Client: My target is a putative pre-16S rRNA nuclease from the Bacteroidota/Chlorobiota group: MVIKGRILSLDVGIKRVGIARSDVLQTIATPVGAFETNKVFQYLKNLFLSEPFEKIVVGWPVNLKGETGHATEMVEKFIKKLKKELPGVEIVTLDERFTSHLAQQSIAASGVSRKRRQEKGLVDAVAAAILLQDYLDRN

The starting antibody Fv is: VH: EVQLAESGGGLVQPGGSLRLSCAASGFPIFLHNMHWVRQVTGNGLEWVSTIGMTGRTTYSDSVKGRFTVSRENAKNALFLQINGLRAGDTAVYYCARPTSPNDRIAYLWGRGTLVTVSS VL: DIQMTQSPSSLSASLGDRVTITCRASQTINILLNWYQQKPGKAPKLLIYGADSLQIGVPSRFSGSGSGTDFTLTISSLQPEDFATYYCQQFKQRHPLTFGQGTRLEIK

Predicted starting complex, target first:
Amino acid sequence: MVIKGRILSLDVGIKRVGIARSDVLQTIATPVGAFETNKVFQYLKNLFLSEPFEKIVVGWPVNLKGETGHATEMVEKFIKKLKKELPGVEIVTLDERFTSHLAQQSIAASGVSRKRRQEKGLVDAVAAAILLQDYLDRN
Amino acid sequence: EVQLAESGGGLVQPGGSLRLSCAASGFPIFLHNMHWVRQVTGNGLEWVSTIGMTGRTTYSDSVKGRFTVSRENAKNALFLQINGLRAGDTAVYYCARPTSPNDRIAYLWGRGTLVTVSS
Amino acid sequence: DIQMTQSPSSLSASLGDRVTITCRASQTINILLNWYQQKPGKAPKLLIYGADSLQIGVPSRFSGSGSGTDFTLTISSLQPEDFATYYCQQFKQRHPLTFGQGTRLEIK
């Protein structure tokens, strides 16, 4: 029996980071939640100790025309810190042009209650799960 | 509590159409890849179609161009429009969702809905 | 596409027998394989997931083993309710998901 490591995905924002994770066979993405950006590194280090992961997929923000911008610089700084705080974990990026928008549309169109839709970080966690599932389905 | 329920099957003449439904309860359907699988009488199971979280759709060659999978998040439901029906499309149609119990992969299945194509 | 080949296609056995059904994948699928039991007029029922994990509510006489390309479902002591058709299903590829052709288990 060959067990692979988990893969996480991060939807990095100024205030919050949406997180999703895979199973150890790298088949299904599940939303985890959203965390304050300034606190997420300690969370990830603690998570690594209890449930190791081998790879982090970071959403790479481009506008709908495929152009990079201010958000790209923020993500680059975030990735640099990830590498420092979690040495040995592979970091990859994946184009997220449509994942956050798709998450908002899917939640708004769904039967999810108004209370759930107003939960902070729901969109972030769903966007991370969409990003991760797309990654898993390609690989 | 977590369940899938298919409906919309029935008797139809060759060349006819039906719209199959799969109602999801206990989970939001948009957070999962969803599959349609059918079983021809006396035969094995055959994958028909998938709709991913992104809305991306794929189809088996035997149904491509005639079948359309979709979902309506407001209804928490998956649909399969089946057109140009032939005798070979007679089957029980199931919807299925992947699950990850104890970090292993399983599938949740509905009870199925029967489509019979006969003249 | 990944083809799944089950052996045997049908099998006659007596109550209390040890029964073994095999499933072979055309390429490695790690442990990404499920086993189902199906009785006439019923939907498939999950028995084993991830090659060897017993679904809740399934009797312990059922067991699964294997990885890579060769997988086995075993019933240690056949009971009357076990007469059914059994399918394996791979999920390494999900477009398409593919299934074995089935093994029909009948009373001798």
């Amino acid at each position: 029996m060959v067990i692979k490591g988990r893969i996480l995905s991060l939807d990095v924002g100024i205030k919050r980071v949406g997180i999703a994770r895979s199973d150890v066979l790298q088949t299904i993405a599940t939303p985890v939640g959203a965390f304050e950006t300034n606190k997420v590194f300690q969370y990830l280090k603690n998570l690594f100790l209890s449930e190791p992961f081998e790879k982090i997929v970071v959403g790479w923000p481009v506008n709908l025309k495929g152009e990079t911008g201010h958000a790209t610089e923020m993500v680059e700084k975030f990735i640099k810190k990830l590498k420092k705080e979690l040495p040995g974990v592979e970091i990859v990026t994946l184009d997220e042009r449509f994942t956050s928008h798709l998450a908002q549309q899917s939640i708004a169109a769904s039967g999810v209650s108004r209370k759930r839709r107003q939960e902070k970080g729901l969109v972030d966690a769903v966007a991370a799960a969409i990003l991760l599932q797309d990654y898993l389905d390609r690989n | 509590e977590v369940q899938l329920a298919e409906s919309g099957g029935g008797l139809v003449q060759p060349g006819g159409s039906l719209r199959l439904s799969c109602a999801a309860s206990g989970f939001p359907i948009f957070l999962h890849n969803m599959h349609w699988v059918r079983q021809v009488t006396g035969n094995g199971l055959e994958w028909v179609s998938t709709i991913g979280m992104t809305g991306r759709t794929t189809y088996s060659d035997s149904v491509k161009g005639r079948f359309t999978v979709s979902r309506e998040n407001a209804k928490n439901a998956l649909f399969l429009q089946i057109n140009g029906l032939r005798a070979g499309d007679t089957a029980v149609y199931y919807c299925a969702r992947p699950t990850s119990p104890n970090d292993r992969i399983a599938y949740l299945w509905g009870r199925g809905t029967l489509v019979t194509v006969s003249s | 596409d990944i083809q799944m080949t089950q052996s045997p296609s049908s099998l006659s056995a007596s109550l209390g027998d040890r029964v073994t059904i095999t499933c072979r994948a055309s390429q490695t699928i790690n442990i990404l394989l499920n086993w189902y039991q199906q009785k006439p007029g019923k939907a498939p029922k999950l028995l084993i997931y991830g090659a060897d994990s017993l679904q809740i509510g399934v009797p312990s006489r059922f067991s699964g083993s294997g990885s890579g390309t060769d997988f086995t479902l075993t019933i240690s002591s056949l009971q009357p309710e076990d007469f059914a058709t059994y399918y394996c299903q791979q999920f390494k590829q999900r477009h398409p998901l593919t299934f074995g052709q089935g093994t029909r288990l009948e009373i001798k």

How does it sit?

Consultant: All structures and binding effects here are computed, not measured. Numbering runs sequentially along each chain; binder residues carry VH or VL, and unprefixed residues are the target's.

VH F30, VH L31 and VH M53 lie against the helices around I107, V126 and I130. VH CDR3 and VL CDR1 meet the loop from D23 to I28. Salt bridges join VH D103 to R6 and VL R94 to D137.

Client: What about VH Y107M with VL H95F? Neither original residue has a steady target contact.

Consultant: Predicted affinity decreases sharply, and no reliable binding mode emerges. Direct contacts don't explain this.

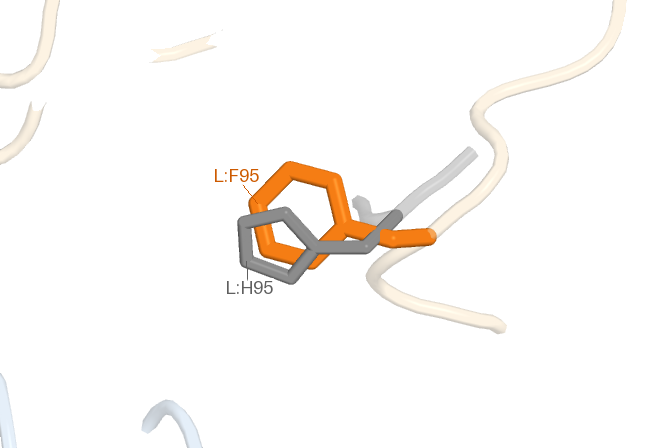
VL H95F overlaid on the earlier pose, old side chain gray and new orange, with no target residue (blue in other close-ups) near enough to draw. Each close-up shows one of several predicted models, with close polar atoms joined by dashes; the description keeps to bonds found in a majority of the models.

Client: And VL N30Y with VL S53A? The asparagine hydrogen-bonds to the V2 backbone; the serine has no steady contact.

Consultant: This design ranks about the same, so the start remains the working design. The tyrosine rests against V2, perhaps offsetting the lost bond.

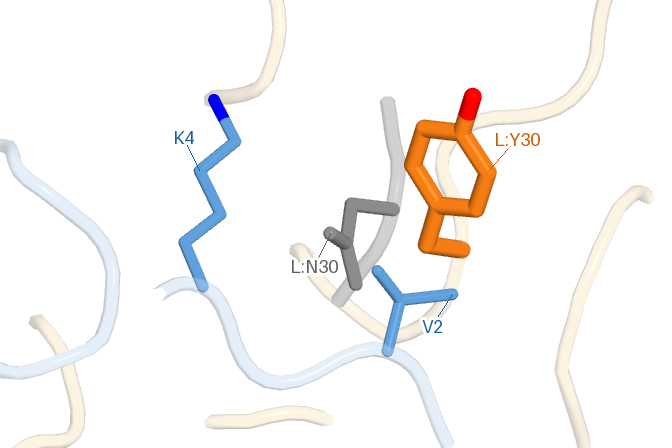
VL N30Y beside V2 and K4.

Client: VH T99Y, VH S100V and VH R104L? The threonine grazes I28, the serine D23 and I28, and the arginine M1.

Consultant: The design ranks far lower, with no dependable placement. Three more hydrophobic side chains may disturb the shape of VH CDR3.

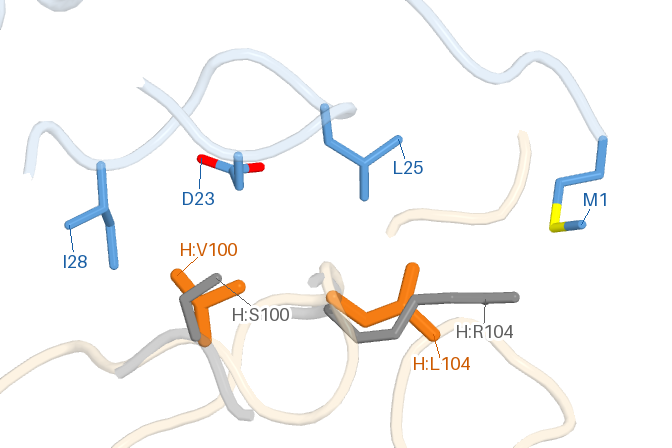
VH S100V and VH R104L with M1, D23, L25 and I28.

Client: VH F30S, VH L31M and VL D52Y? The phenylalanine covers S106, I107 and S110, the leucine meets V126, and the aspartate lacks steady contacts.

Consultant: It is predicted to bind much more weakly, and its position is uncertain. Losing the broad aromatic surface is one plausible cause.

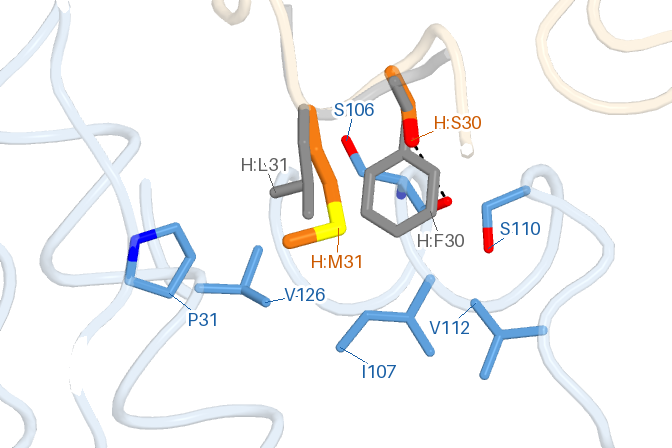
VH F30S and VH L31M near S106, I107, S110 and V126.

Client: VH S100D with VL R94P? The serine brushes D23 and I28; the arginine touches T27 and pairs with D137.

Consultant: Predicted affinity decreases greatly, leaving no convincing complex. Proline cannot keep the salt bridge, and the new aspartate may repel D23.

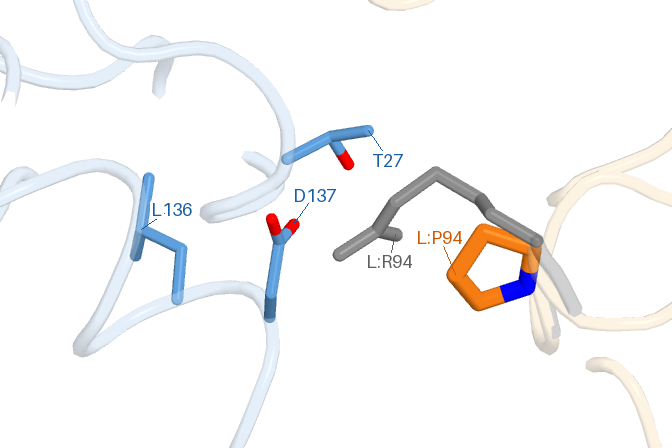
VL R94P overlaid on the earlier pose, with T27, L136 and D137.

Client: VH L31T, VH N33Q and VH R104F? The leucine contacts V126, the asparagine touches Q133 and hydrogen-bonds to D137, and the arginine skims M1.

Consultant: This ranks far lower, without a trustworthy pose. Threonine may cover V126 poorly, and glutamine may be too long for that hydrogen bond.

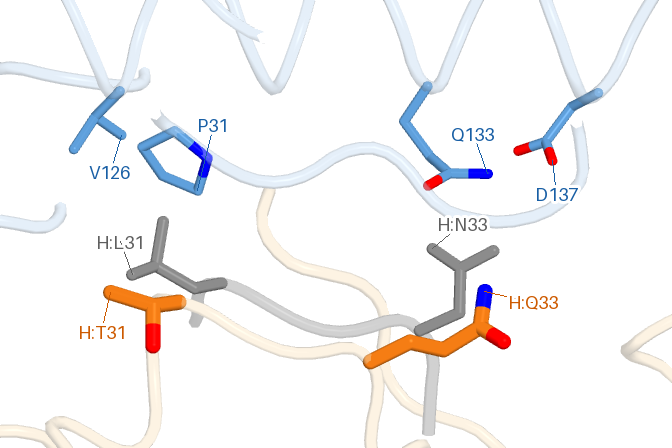
VH L31T and VH N33Q with P31, V126, Q133 and D137.

Client: VH L31G, VH D103I and VL I31F? The leucine meets V126, the aspartate touches D23 and bonds to R6 and the V24 backbone, and the isoleucine covers M1 and L25.

Consultant: Much weaker binding is predicted, with no settled arrangement. Removing the aspartate's polar bonds and the leucine's side chain could both contribute.

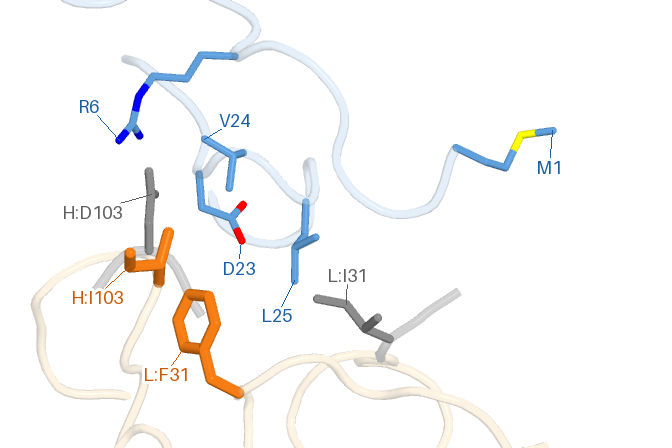
VH D103I and VL I31F with M1, R6, D23, V24 and L25.

Client: VH L31M with VH S100N, changing the V126 contact and the light touch on D23 and I28?

Consultant: Predicted affinity decreases steeply. Methionine reaches P31 and V126, and asparagine lies against D23, so the contacts offer no clear explanation.

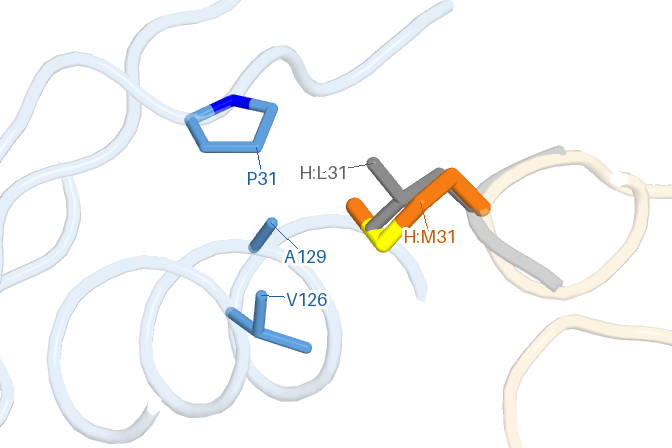
VH L31M beside P31, V126 and A129.

Client: VH N33S with VH T54W? The asparagine engages Q133 and D137, the threonine L102.

Consultant: The design ranks far lower and cannot be placed reliably. Serine may fall short of D137, while tryptophan may crowd the helices.

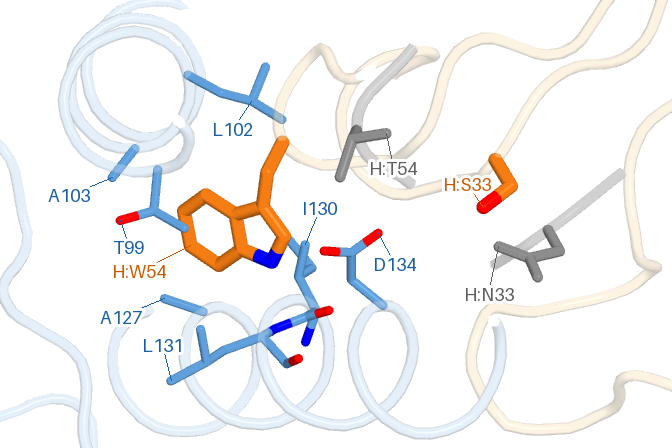
VH T54W and VH N33S, with target residues including L102, I130 and D134.

Client: VH G52Y, VH P98I and VH A106R? Only the proline has a steady contact, with I28.

Consultant: Predicted affinity increases, and this becomes the working design. Tyrosine leans on D137, isoleucine keeps I28, and arginine makes no steady contact. VH S100 settles against D23 and I28, and VL I31 gains V2, though VH I105 loses I28 and VL N30 its hydrogen bond. Added packing may explain the gain, but no single replacement can be credited.

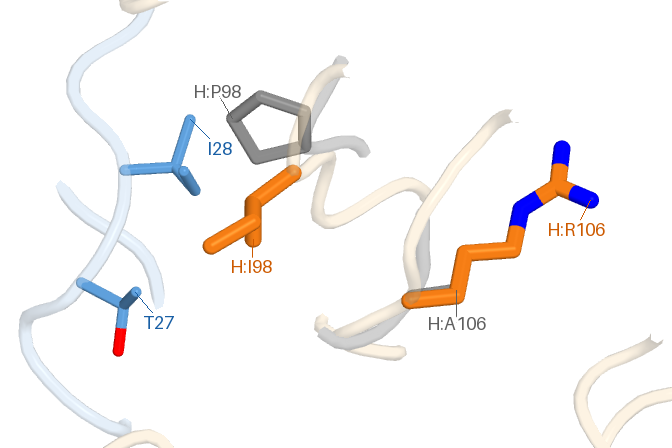
VH P98I and VH A106R with T27 and I28.

Client: VH I105V with VL H95F? The isoleucine now touches D23 and T27; the histidine has no steady partner.

Consultant: This ranks lower than the working design. Valine contacts L25 and T27, while phenylalanine stays off the target. VL N30 regains its bond, but VH F30 loses V126 and VL I31 loses V2, suggesting slightly rearranged packing.

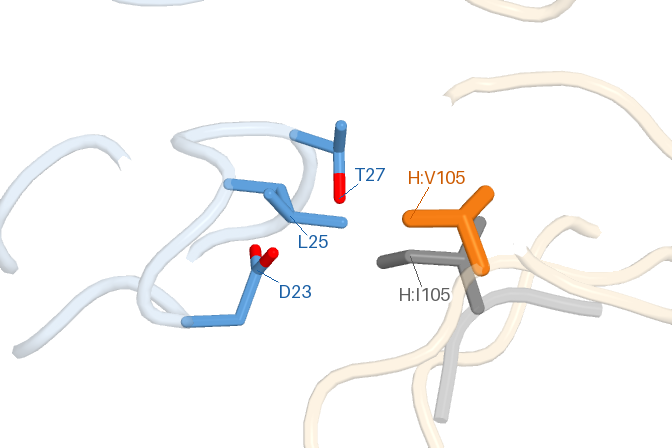
VH I105V beside D23, L25 and T27.

Client: VH Y52R, VH I98P and VL N30G? The outgoing residues touch D137, I28 and, faintly, V2, respectively.

Consultant: It is predicted to bind far more weakly, with no credible pose. Arginine's charge suits D137 in principle, but losing the tyrosine and isoleucine packing may matter more.

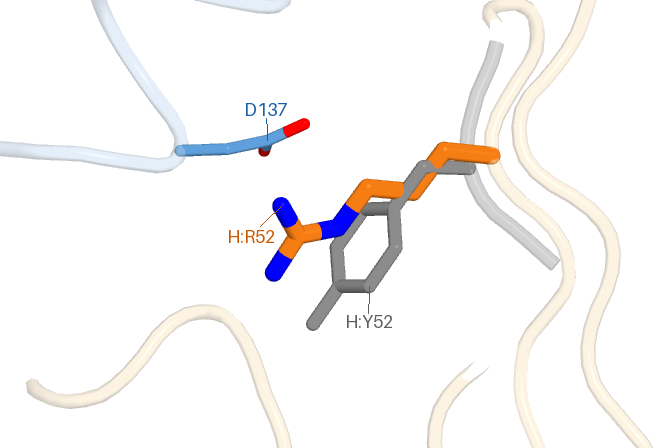
VH Y52R overlaid on the earlier pose, beside D137.

Client: VH Y107M with VL K92V? Neither current residue steadily touches the target.

Consultant: The pair is predicted to bind more tightly and joins the working design. Neither new side chain makes steady contact, so the effect is probably indirect. VH S100 gains a hydrogen bond to D23, and VL Q93 reaches T27. Against that, VH R56 approaches the like-charged R138, VH F30 loses V126, and VL R94 loses a bond to the L136 backbone.

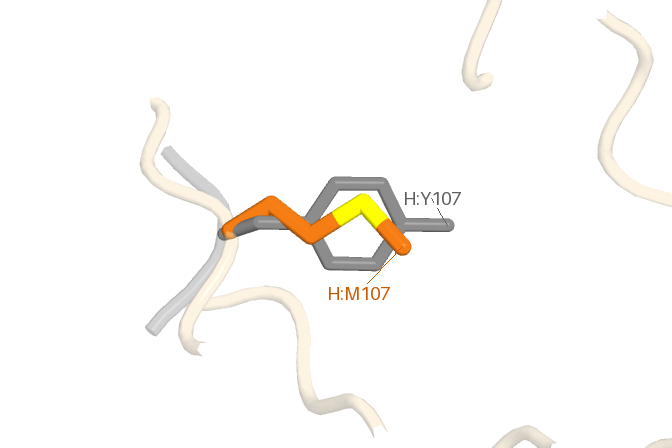
VH Y107M, with no target residue near enough to draw.

Client: VH S100Y, VL N30S and VL Q93N? The serine bonds to D23 and touches I28, the asparagine grazes V2 and K4, and the glutamine contacts T27, L136 and D137.

Consultant: Predicted affinity decreases sharply. VL N93 adds hydrogen bonds to D137 and the T27 backbone, while VL S30 has no steady contact. The tyrosine keeps only packing against D23, and VH D103 loses V24, so extra bulk may displace VH CDR3.

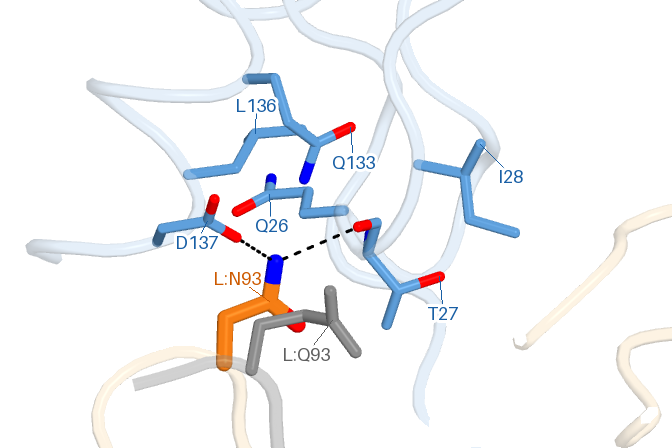
VL Q93N with target residues including T27, L136 and D137.

Client: VH T54L with VH S100L? The threonine now meets D134; the serine holds D23 and I28.

Consultant: This design ranks far lower. VH L54 reaches L102, I130 and D134, but VH L100 touches D23 without the hydrogen bond or the I28 contact. VH D103 again loses V24, suggesting that the serine's site needs something small and polar.

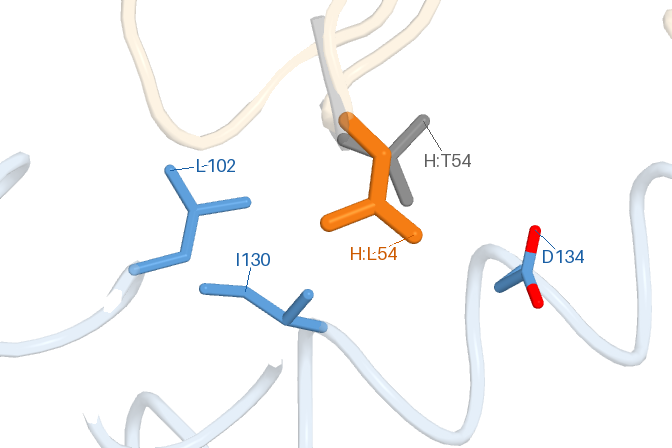
VH T54L beside L102, I130 and D134.

Client: VH I98P, VL I31T and VL Q93N? The first position contacts I28, the second M1, V2 and L25, and the third T27, L136 and D137.

Consultant: Far weaker binding is predicted, and the placement is unreliable. Giving up two isoleucines probably thins the hydrophobic contact with the target's loops.

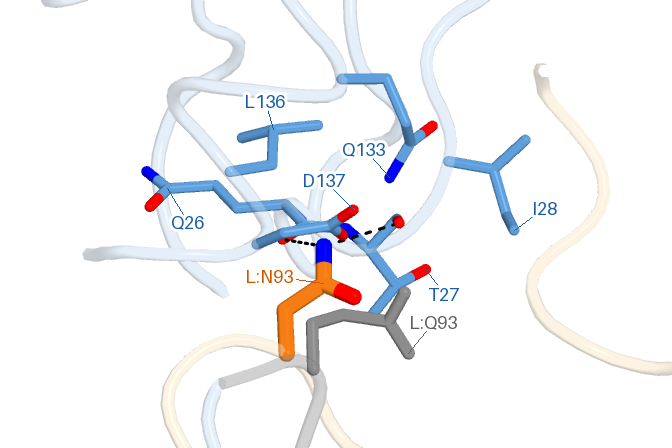
VL Q93N amid Q26, T27, I28, Q133, L136 and D137.

Client: VH L31F, VH I98D and VL Q93Y? The leucine covers P31 and V126, the isoleucine I28, and the glutamine T27, L136 and D137.

Consultant: Predicted affinity decreases greatly, with no well-defined complex. A charge against I28 may be costly, and the two rings may not fit.

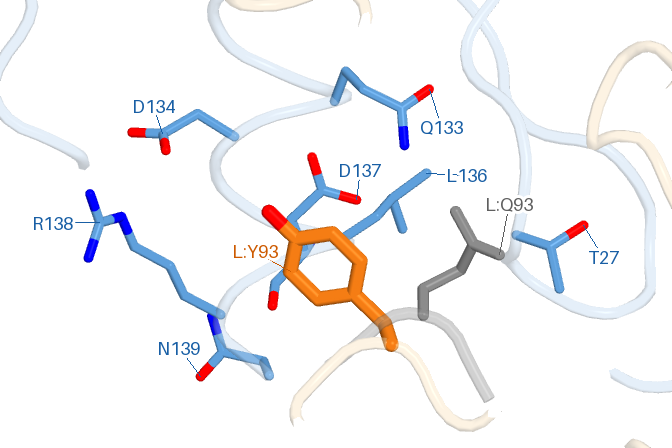
VL Q93Y overlaid on the earlier pose, near T27, Q133, L136 and D137.

Client: Which design ranks highest overall?

Consultant: The one carrying VH G52Y, VH P98I, VH A106R, VH Y107M and VL K92V. It ranks far higher than the start, with a confidently predicted interface: VH: EVQLAESGGGLVQPGGSLRLSCAASGFPIFLHNMHWVRQVTGNGLEWVSTIYMTGRTTYSDSVKGRFTVSRENAKNALFLQINGLRAGDTAVYYCARITSPNDRIRMLWGRGTLVTVSS VL: DIQMTQSPSSLSASLGDRVTITCRASQTINILLNWYQQKPGKAPKLLIYGADSLQIGVPSRFSGSGSGTDFTLTISSLQPEDFATYYCQQFVQRHPLTFGQGTRLEIK

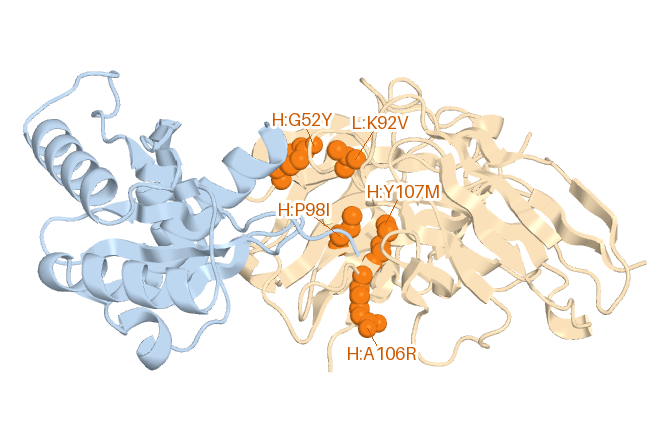
The final complex, target pale blue and binder pale orange, with side chains changed from the start as orange spheres.

Client: What does this target want from a binder?

Consultant: The predictions favor hydrophobic side chains on two patches: VH F30, VH L31 and VH M53 on the helices, and VH I98 and VL I31 on the loops around I28 and L25. They also favor a small hydrogen-bonding residue, VH S100, beside D23, and an acid, VH D103, for R6 and the V24 backbone. Around D137, they favor the amides of VH N33 and VL Q93 and the ring of VH Y52.

They argue against enlarging or charging VH S100, replacing VH L31, putting proline or aspartate in place of VH I98, and removing the salt bridge to R6. Because replacements always come in groups here, each single-position preference remains an inference.